Side-chain requirements of a nanobody designed against a Uma2 family endonuclease

The starting design is a 122-residue nanobody that rests all three complementarity-determining regions (CDRs) on a Uma2 family endonuclease from Bacillaceae. All structures and binding effects described here are predicted by computation, and none is measured.

Target sequence: MNPESSKLYTYADYVQWDGRWELIDGKAYNMSPSPTWEHQFAVMELSFAFRSHFQNKNCYVAIAPFDVRLSESDDYTYAKHVVQPDISVICNRNNLTPNGCLDAPTLIVEVLSPSTALKVYLII

Starting nanobody sequence: QVQLQESGGGLVQAGGSLRLSCAVSGSVSRVKILDWYRQAPGKQRELVASLIKDVETNYADSVKGRFTITRDNAKNTVYLQMNSLKPEDTAVYYCHANAGDGSGPSPPEQYWGQGTQVTVSS

Predicted complex (target, then binder):
Amino acid sequence: MNPESSKLYTYADYVQWDGRWELIDGKAYNMSPSPTWEHQFAVMELSFAFRSHFQNKNCYVAIAPFDVRLSESDDYTYAKHVVQPDISVICNRNNLTPNGCLDAPTLIVEVLSPSTALKVYLII
Amino acid sequence: QVQLQESGGGLVQAGGSLRLSCAVSGSVSRVKILDWYRQAPGKQRELVASLIKDVETNYADSVKGRFTITRDNAKNTVYLQMNSLKPEDTAVYYCHANAGDGSGPSPPEQYWGQGTQVTVSS
């Protein structure tokens, strides 16, 4: 699905919507569910490995649904980028809010499927 | 279908404190963001503080460490505690809400209070 023509959104719009969405440069993209047991299994196995590796490094490991907001300014309420990585590792606890992560996580992982092949989030 | 009413403005000396209140009524369950804005004479309205999904706070740099936004869920009221006030904080302060019905992607409805004057004398 294409986003609405020329319409740009922010996190302030995004929080009002039901369903699963991402914002990339203000454009809304509907996210497919990840229904296969293989995807769910892979996410779980990788999360366990990351949790085990990072358990003594003062880091938090989160799995989707989990909002990551990226903004060019400190105004994350109106951030134009909202993504939901399959796995996020956050070692700067100051970036955590009750609603997710502000700014880039230490590491993200996306478990690819045909519906997500164009959503590669390389945040280091 | 959302009504916002500010109160608590007034005249205060520099260095003083003031607490603004915003009573929220109507269809409050769909309000996800409550903000305080301010507008000084001859200036654009600016965001001061946000309360996002009832738990997350955000502040403009000019007020960080001096202003605190809080909520009383029992009274459906949002507060702005303003400490260490400066003459440049003089403005009309507006309560603002974003509310929607869950449909998307679409912008939420926006609601504004009438504003309350804050005047900080030197």

Residues are numbered sequentially along each chain, not by an antibody scheme. In CDR1, Lys32 and Ile33 cover a target helix bearing Ala12, Val15 and Gln16. CDR2 meets target Thr77 and the loop from Thr97 to Asn99, and its Glu56 forms a salt bridge with target Arg69. CDR3 hydrogen bonds through its backbone to target Gln16, Trp17 and Asp18, and sets Pro105 against an aromatic patch. Each variant is made from the best design so far, the incumbent, and compared with it.

Changing proline 105 to isoleucine in CDR3 gives a variant predicted to bind more weakly. The proline lies against target Tyr9, Trp17, Trp21 and Ala28, with its backbone hydrogen bonded to Tyr9. Isoleucine keeps only the tryptophan contacts. Binder Gly102 also loses its bond to target Asp18, although binder Asn98 gains one to target Tyr78. The compact proline ring probably fits this patch in a way that hydrophobicity alone cannot reproduce.

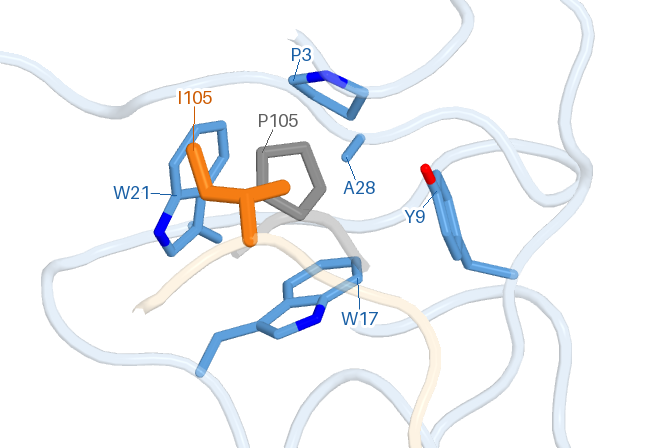
Proline 105 to isoleucine beside target Tyr9, Trp17, Trp21 and Ala28, with the old side chain gray, the new one orange and target residues blue. Here and below, any dashes link polar atoms that lie close in one sampled model; the discussion ignores those that don't recur across predictions.

With isoleucine 52 to tyrosine in CDR2, the nanobody is predicted to bind far more weakly. Isoleucine touches target Thr77 and makes a backbone hydrogen bond to target Asn99. The variant cannot be placed reliably on the target, so crowding by the larger ring is only a possible explanation.

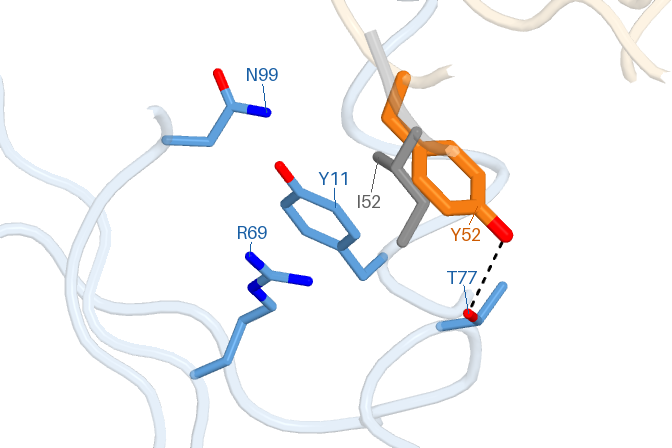
Isoleucine 52 to tyrosine, with target Tyr11, Arg69, Thr77 and Asn99.

The variant carrying glycine 100 to glutamine in CDR3 is predicted to bind far more weakly. The glycine backbone hydrogen bonds to target Gln16, whereas the variant yields no dependable binding arrangement. The loop may need glycine's small size or its unusual backbone angles here.

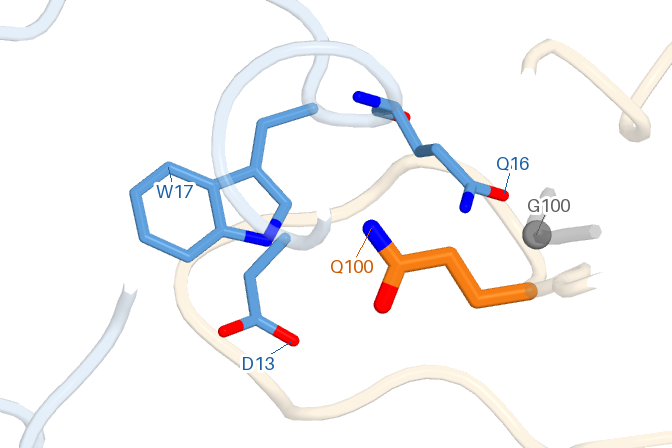
Glycine 100 to glutamine, with target Asp13, Gln16 and Trp17.

Editing serine 106 to lysine in CDR3 gives a design predicted to bind more tightly, and it replaces the starting design as the incumbent. Both residues make the same backbone hydrogen bond to target Trp17. Lysine finds no new partner, so the contacts do not explain the gain.

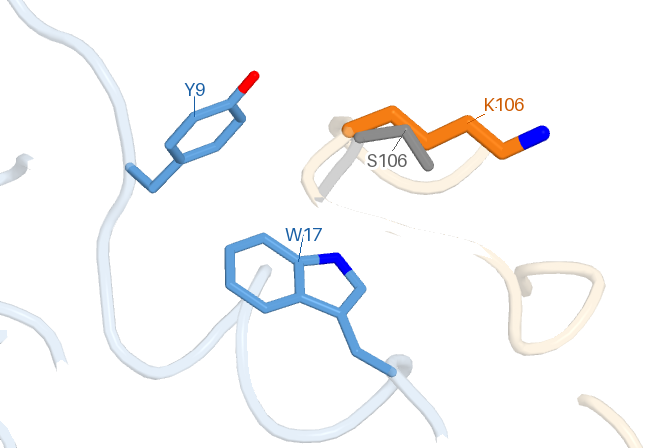
Serine 106 to lysine, with target Tyr9 and Trp17.

After the CDR3 edit serine 103 to threonine, the nanobody is predicted to bind about as tightly as before, and serine stays. Either residue only grazes target Trp17, which suggests that the added methyl group has little to rest against.

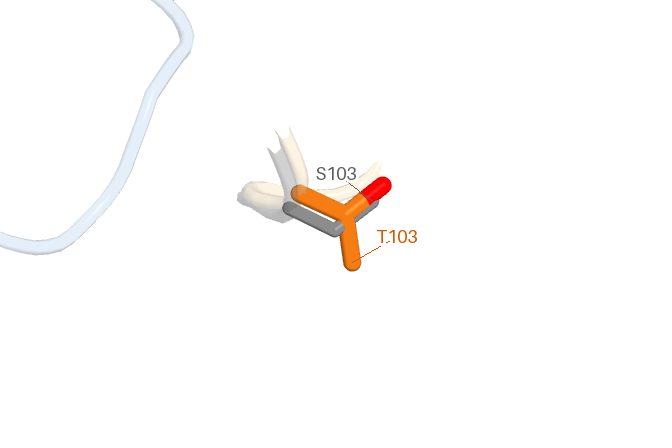
Serine 103 to threonine, with no target residue near enough to be drawn.

The neighboring edit, glycine 104 to serine, produces a variant predicted to bind far more weakly. Glycine lightly brushes target Trp17 and Trp21, and serine brushes only Trp17. So small a difference hardly accounts for so large a penalty. The cause may lie in the shape of the loop, since glycine allows conformations that are costly for other residues.

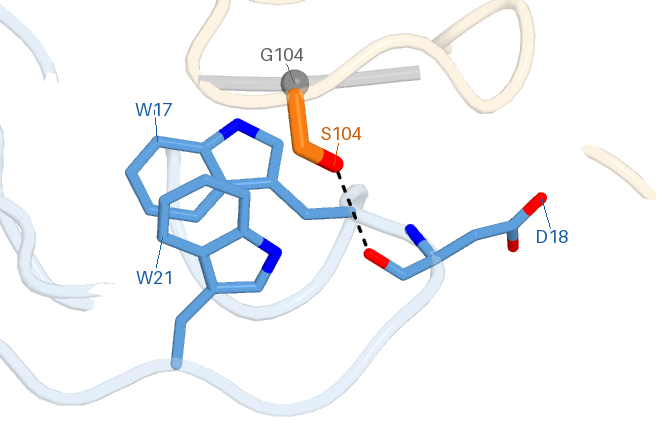
Glycine 104 to serine, with target Trp17, Asp18 and Trp21.

With asparagine 98 to glutamine, near the start of CDR3, the design is predicted to bind more tightly and becomes the incumbent. The backbone hydrogen bond to target Gln16 persists, and glutamine adds a hydrogen bond to target Tyr78. Its extra methylene group plausibly brings the same amide chemistry within easier reach of the tyrosine.

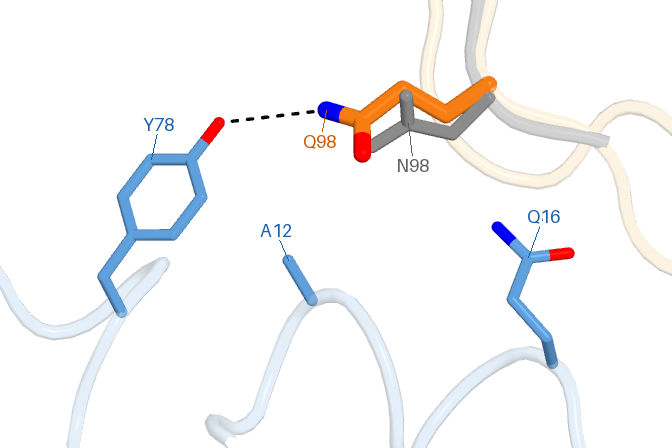
Asparagine 98 to glutamine, with target Ala12, Gln16 and Tyr78.

In CDR1, isoleucine 33 to arginine gives a variant predicted to bind more weakly. Isoleucine sits on the nonpolar side chains of target Ala12 and Val15, and arginine trades this packing for a hydrogen bond to target Tyr78. Binder Gln98 loses its bonds to target Gln16 and Tyr78, while binder Pro107 leaves target Lys7. Arginine appears both to abandon a hydrophobic surface and to compete for a partner already engaged.

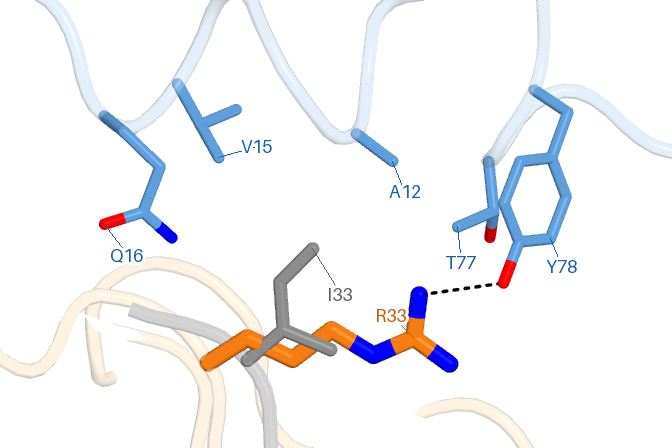
Isoleucine 33 to arginine, with target Ala12, Val15, Gln16 and Tyr78.

The CDR3 variant glycine 102 to serine is predicted to bind more weakly. Serine preserves the hydrogen bond between the binder backbone and that of target Asp18, and adds both packing and another hydrogen bond to that residue. These contacts do not explain the loss. Backbone strain, or the cost of stripping water from polar groups, could outweigh them.

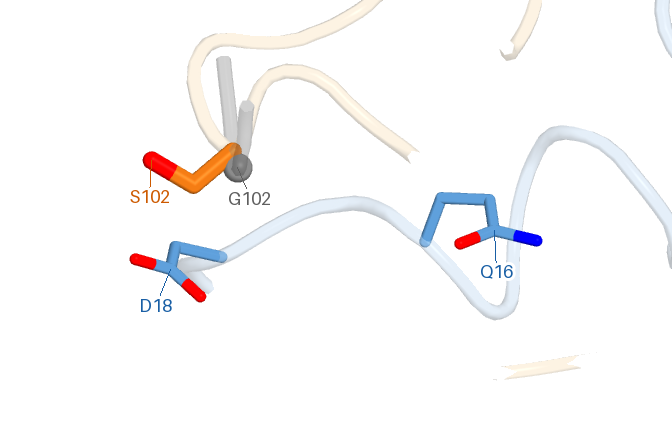
Glycine 102 to serine, with target Gln16 and Asp18.

Changing glycine 104 to phenylalanine yields a nanobody predicted to bind more weakly. Where glycine scarcely meets the target, the ring spreads over target Glu4, Ser5, Tyr9, Trp17, Trp21 and Ala28, and binder Gly102 gains a backbone bond to target Gln16. However, binder Pro105 loses its bond to target Tyr9 and its packing against Trp17, and binder Gln98 loses its backbone bond to target Gln16. Both replacements at position 104 are consistent with a loop that prefers glycine. The added packing may partly repay that cost, which would explain why phenylalanine fares less badly than the smaller serine.

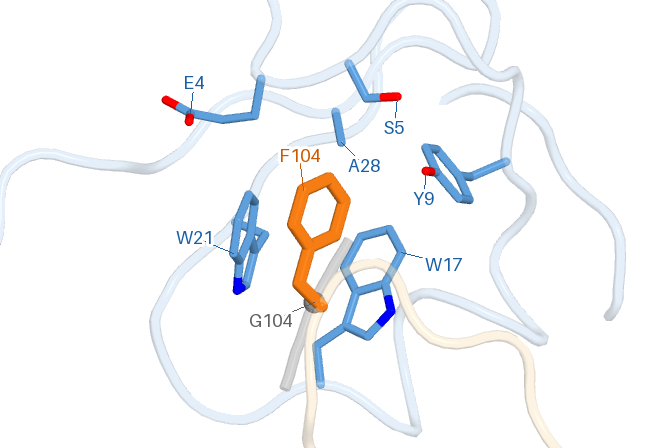
Glycine 104 to phenylalanine, with target Glu4, Ser5, Tyr9, Trp17, Trp21 and Ala28.

With glutamine 98 to alanine in CDR3, the design is predicted to bind more weakly. Alanine retains the backbone hydrogen bond to target Gln16 but has no amide to offer target Tyr78. Together with the asparagine comparison, this supports the inference that reaching Tyr78 is what makes glutamine useful.

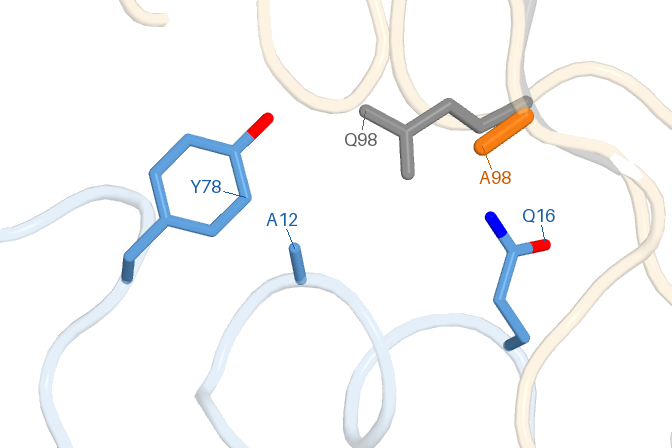
Glutamine 98 to alanine, with target Ala12, Gln16 and Tyr78.

The CDR1 edit isoleucine 33 to threonine gives a variant predicted to bind more weakly. Threonine hydrogen bonds to target Gln16 instead of covering Ala12 and Val15. Binder Lys32 also parts from target Val15, and binder Glu56 from target Thr97, although binder Ile52 and Pro107 pick up contacts with target Val15 and Tyr9, respectively. As with arginine, a new hydrogen bond seems a poor exchange for nonpolar packing against the helix.

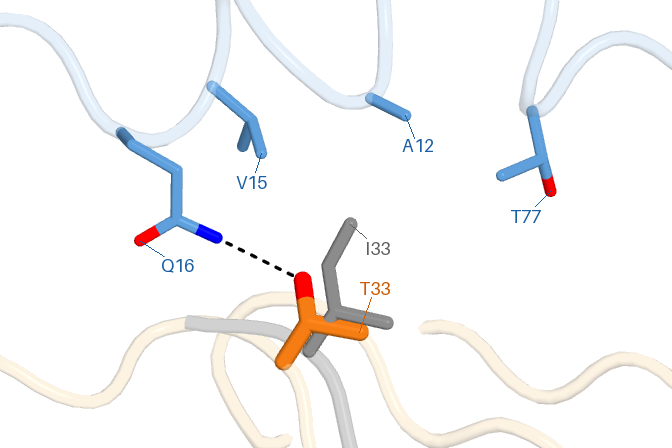
Isoleucine 33 to threonine, with target Ala12, Val15, Gln16 and Thr77.

A variant with lysine 32 to arginine in CDR1 is predicted to bind about as tightly as the incumbent and is not kept. Lysine lies along target Val15 and Gln16. Arginine stays against Gln16, replaces the Val15 packing with a hydrogen bond to that residue's backbone, and forms a salt bridge with target Asp18. The polar gains may be offset by the lost packing and by competition from water.

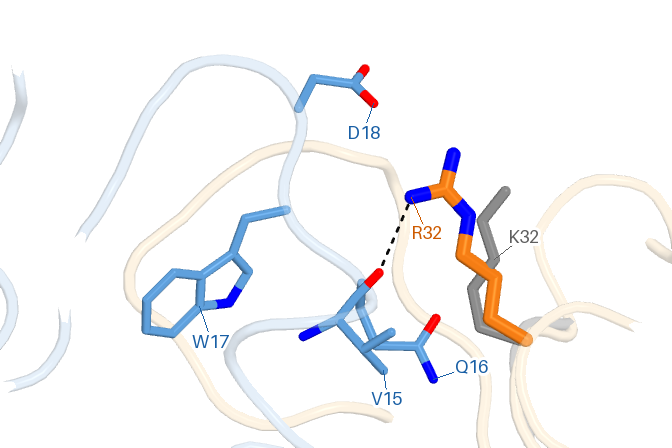
Lysine 32 to arginine, with target Val15, Gln16, Trp17 and Asp18.

Editing proline 108 to alanine in CDR3 produces a design predicted to bind more tightly, which becomes the incumbent. Proline rests against target Asp13 and Gln16. Alanine keeps the Gln16 contact and makes a backbone hydrogen bond to Asp13, while binder Pro107 settles against target Tyr9. Proline has no backbone amide hydrogen, so replacing it probably supplies a donor that the aspartate can use.

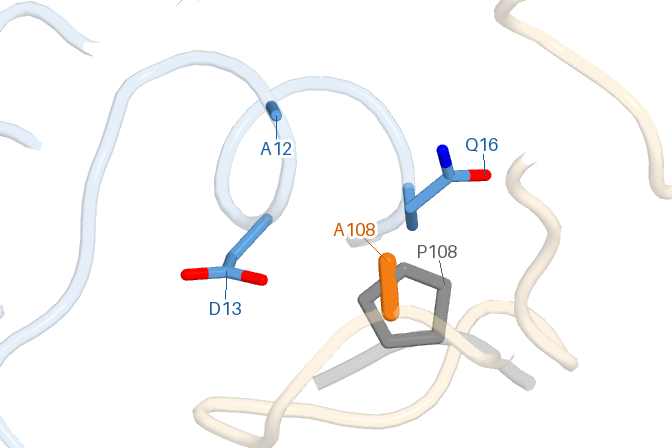
Proline 108 to alanine, with target Ala12, Asp13 and Gln16.

With alanine 99 to serine in CDR3, the nanobody is predicted to bind much as before, and alanine is retained. Both residues make only glancing contact with target Gln16, and the new hydroxyl finds no hydrogen-bonding partner on the target.

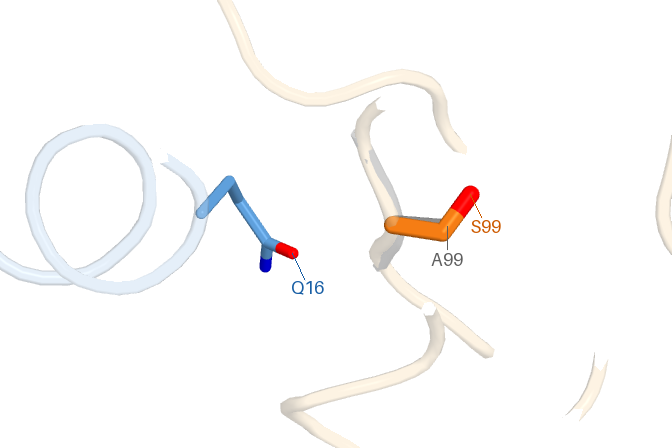
Alanine 99 to serine, with target Gln16.

The CDR3 variant proline 107 to serine is predicted to bind with similar strength, so the incumbent stands. Packing against target Tyr9 gives way to a hydrogen bond with target Lys7, apparently an even exchange.

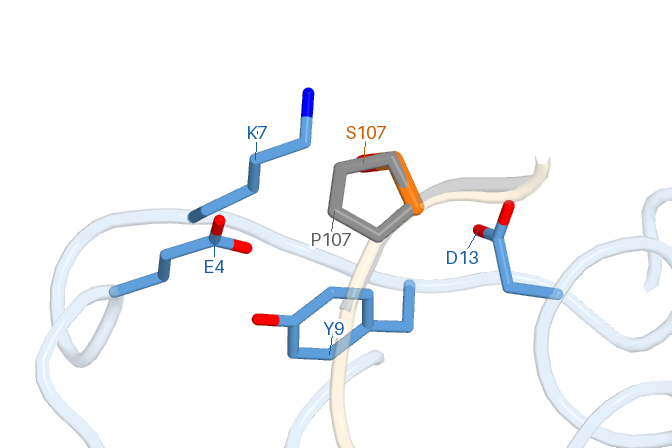
Proline 107 to serine, with target Glu4, Lys7, Tyr9 and Asp13.

Lysine 32 to arginine, now made in the incumbent carrying Ala108, gives a variant predicted to bind about as tightly, and lysine stays. Here arginine keeps lysine's packing against target Val15 and Gln16 and adds a hydrogen bond to the Val15 backbone, but forms no salt bridge. In neither background do its extra polar contacts bring a clear predicted benefit.

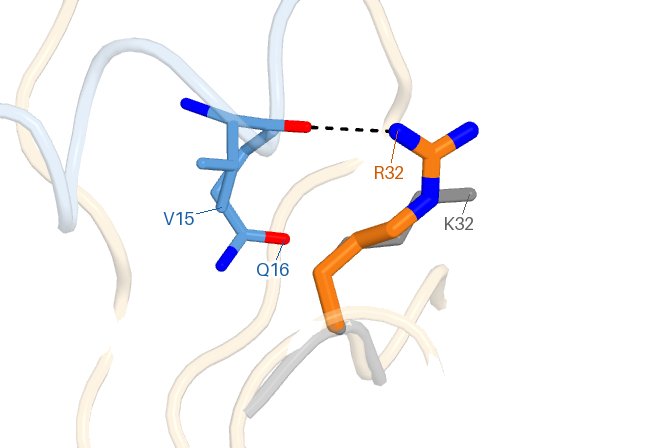
Lysine 32 to arginine, with target Val15 and Gln16.

The best design overall combines serine 106 to lysine, asparagine 98 to glutamine and proline 108 to alanine, all in CDR3. It is predicted to bind far more tightly than the starting design, and its interface is modelled with confidence.

Final nanobody sequence: QVQLQESGGGLVQAGGSLRLSCAVSGSVSRVKILDWYRQAPGKQRELVASLIKDVETNYADSVKGRFTITRDNAKNTVYLQMNSLKPEDTAVYYCHAQAGDGSGPKPAEQYWGQGTQVTVSS

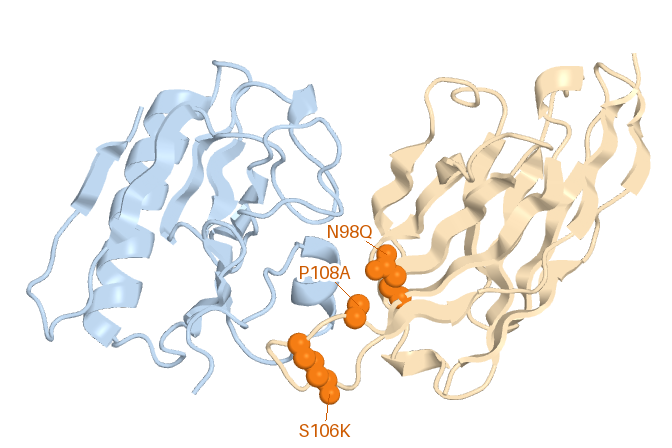
The whole final complex, with the target pale blue, the binder pale orange and side chains that differ from the start as orange spheres.

The predictions favor a binder that covers the target helix with nonpolar surface and presents its CDR3 backbone to target Tyr9, Asp13, Gln16, Trp17 and Asp18. On the binder, this means hydrophobic isoleucine at position 33, a long side chain such as lysine or arginine at 32, glutamine at 98 to reach target Tyr78, and proline at 105 against the aromatic patch. Alanine is preferred at 108, probably for its free backbone amide, and lysine at 106 for reasons that remain unclear. In CDR2, isoleucine is strongly preferred to tyrosine at 52, while Lys53, Val55 and Glu56 contribute contacts but are untested. Binder positions 99, 103 and 107 tolerate the small polar replacements tried.

The predictions disfavor polar or charged residues at binder position 33, a bulky aromatic ring at 52, and the replacement of Pro105 or of the glycines at 100, 102 and 104. Additional contacts with this target appear to help only when the existing packing and the shape of CDR3 are preserved.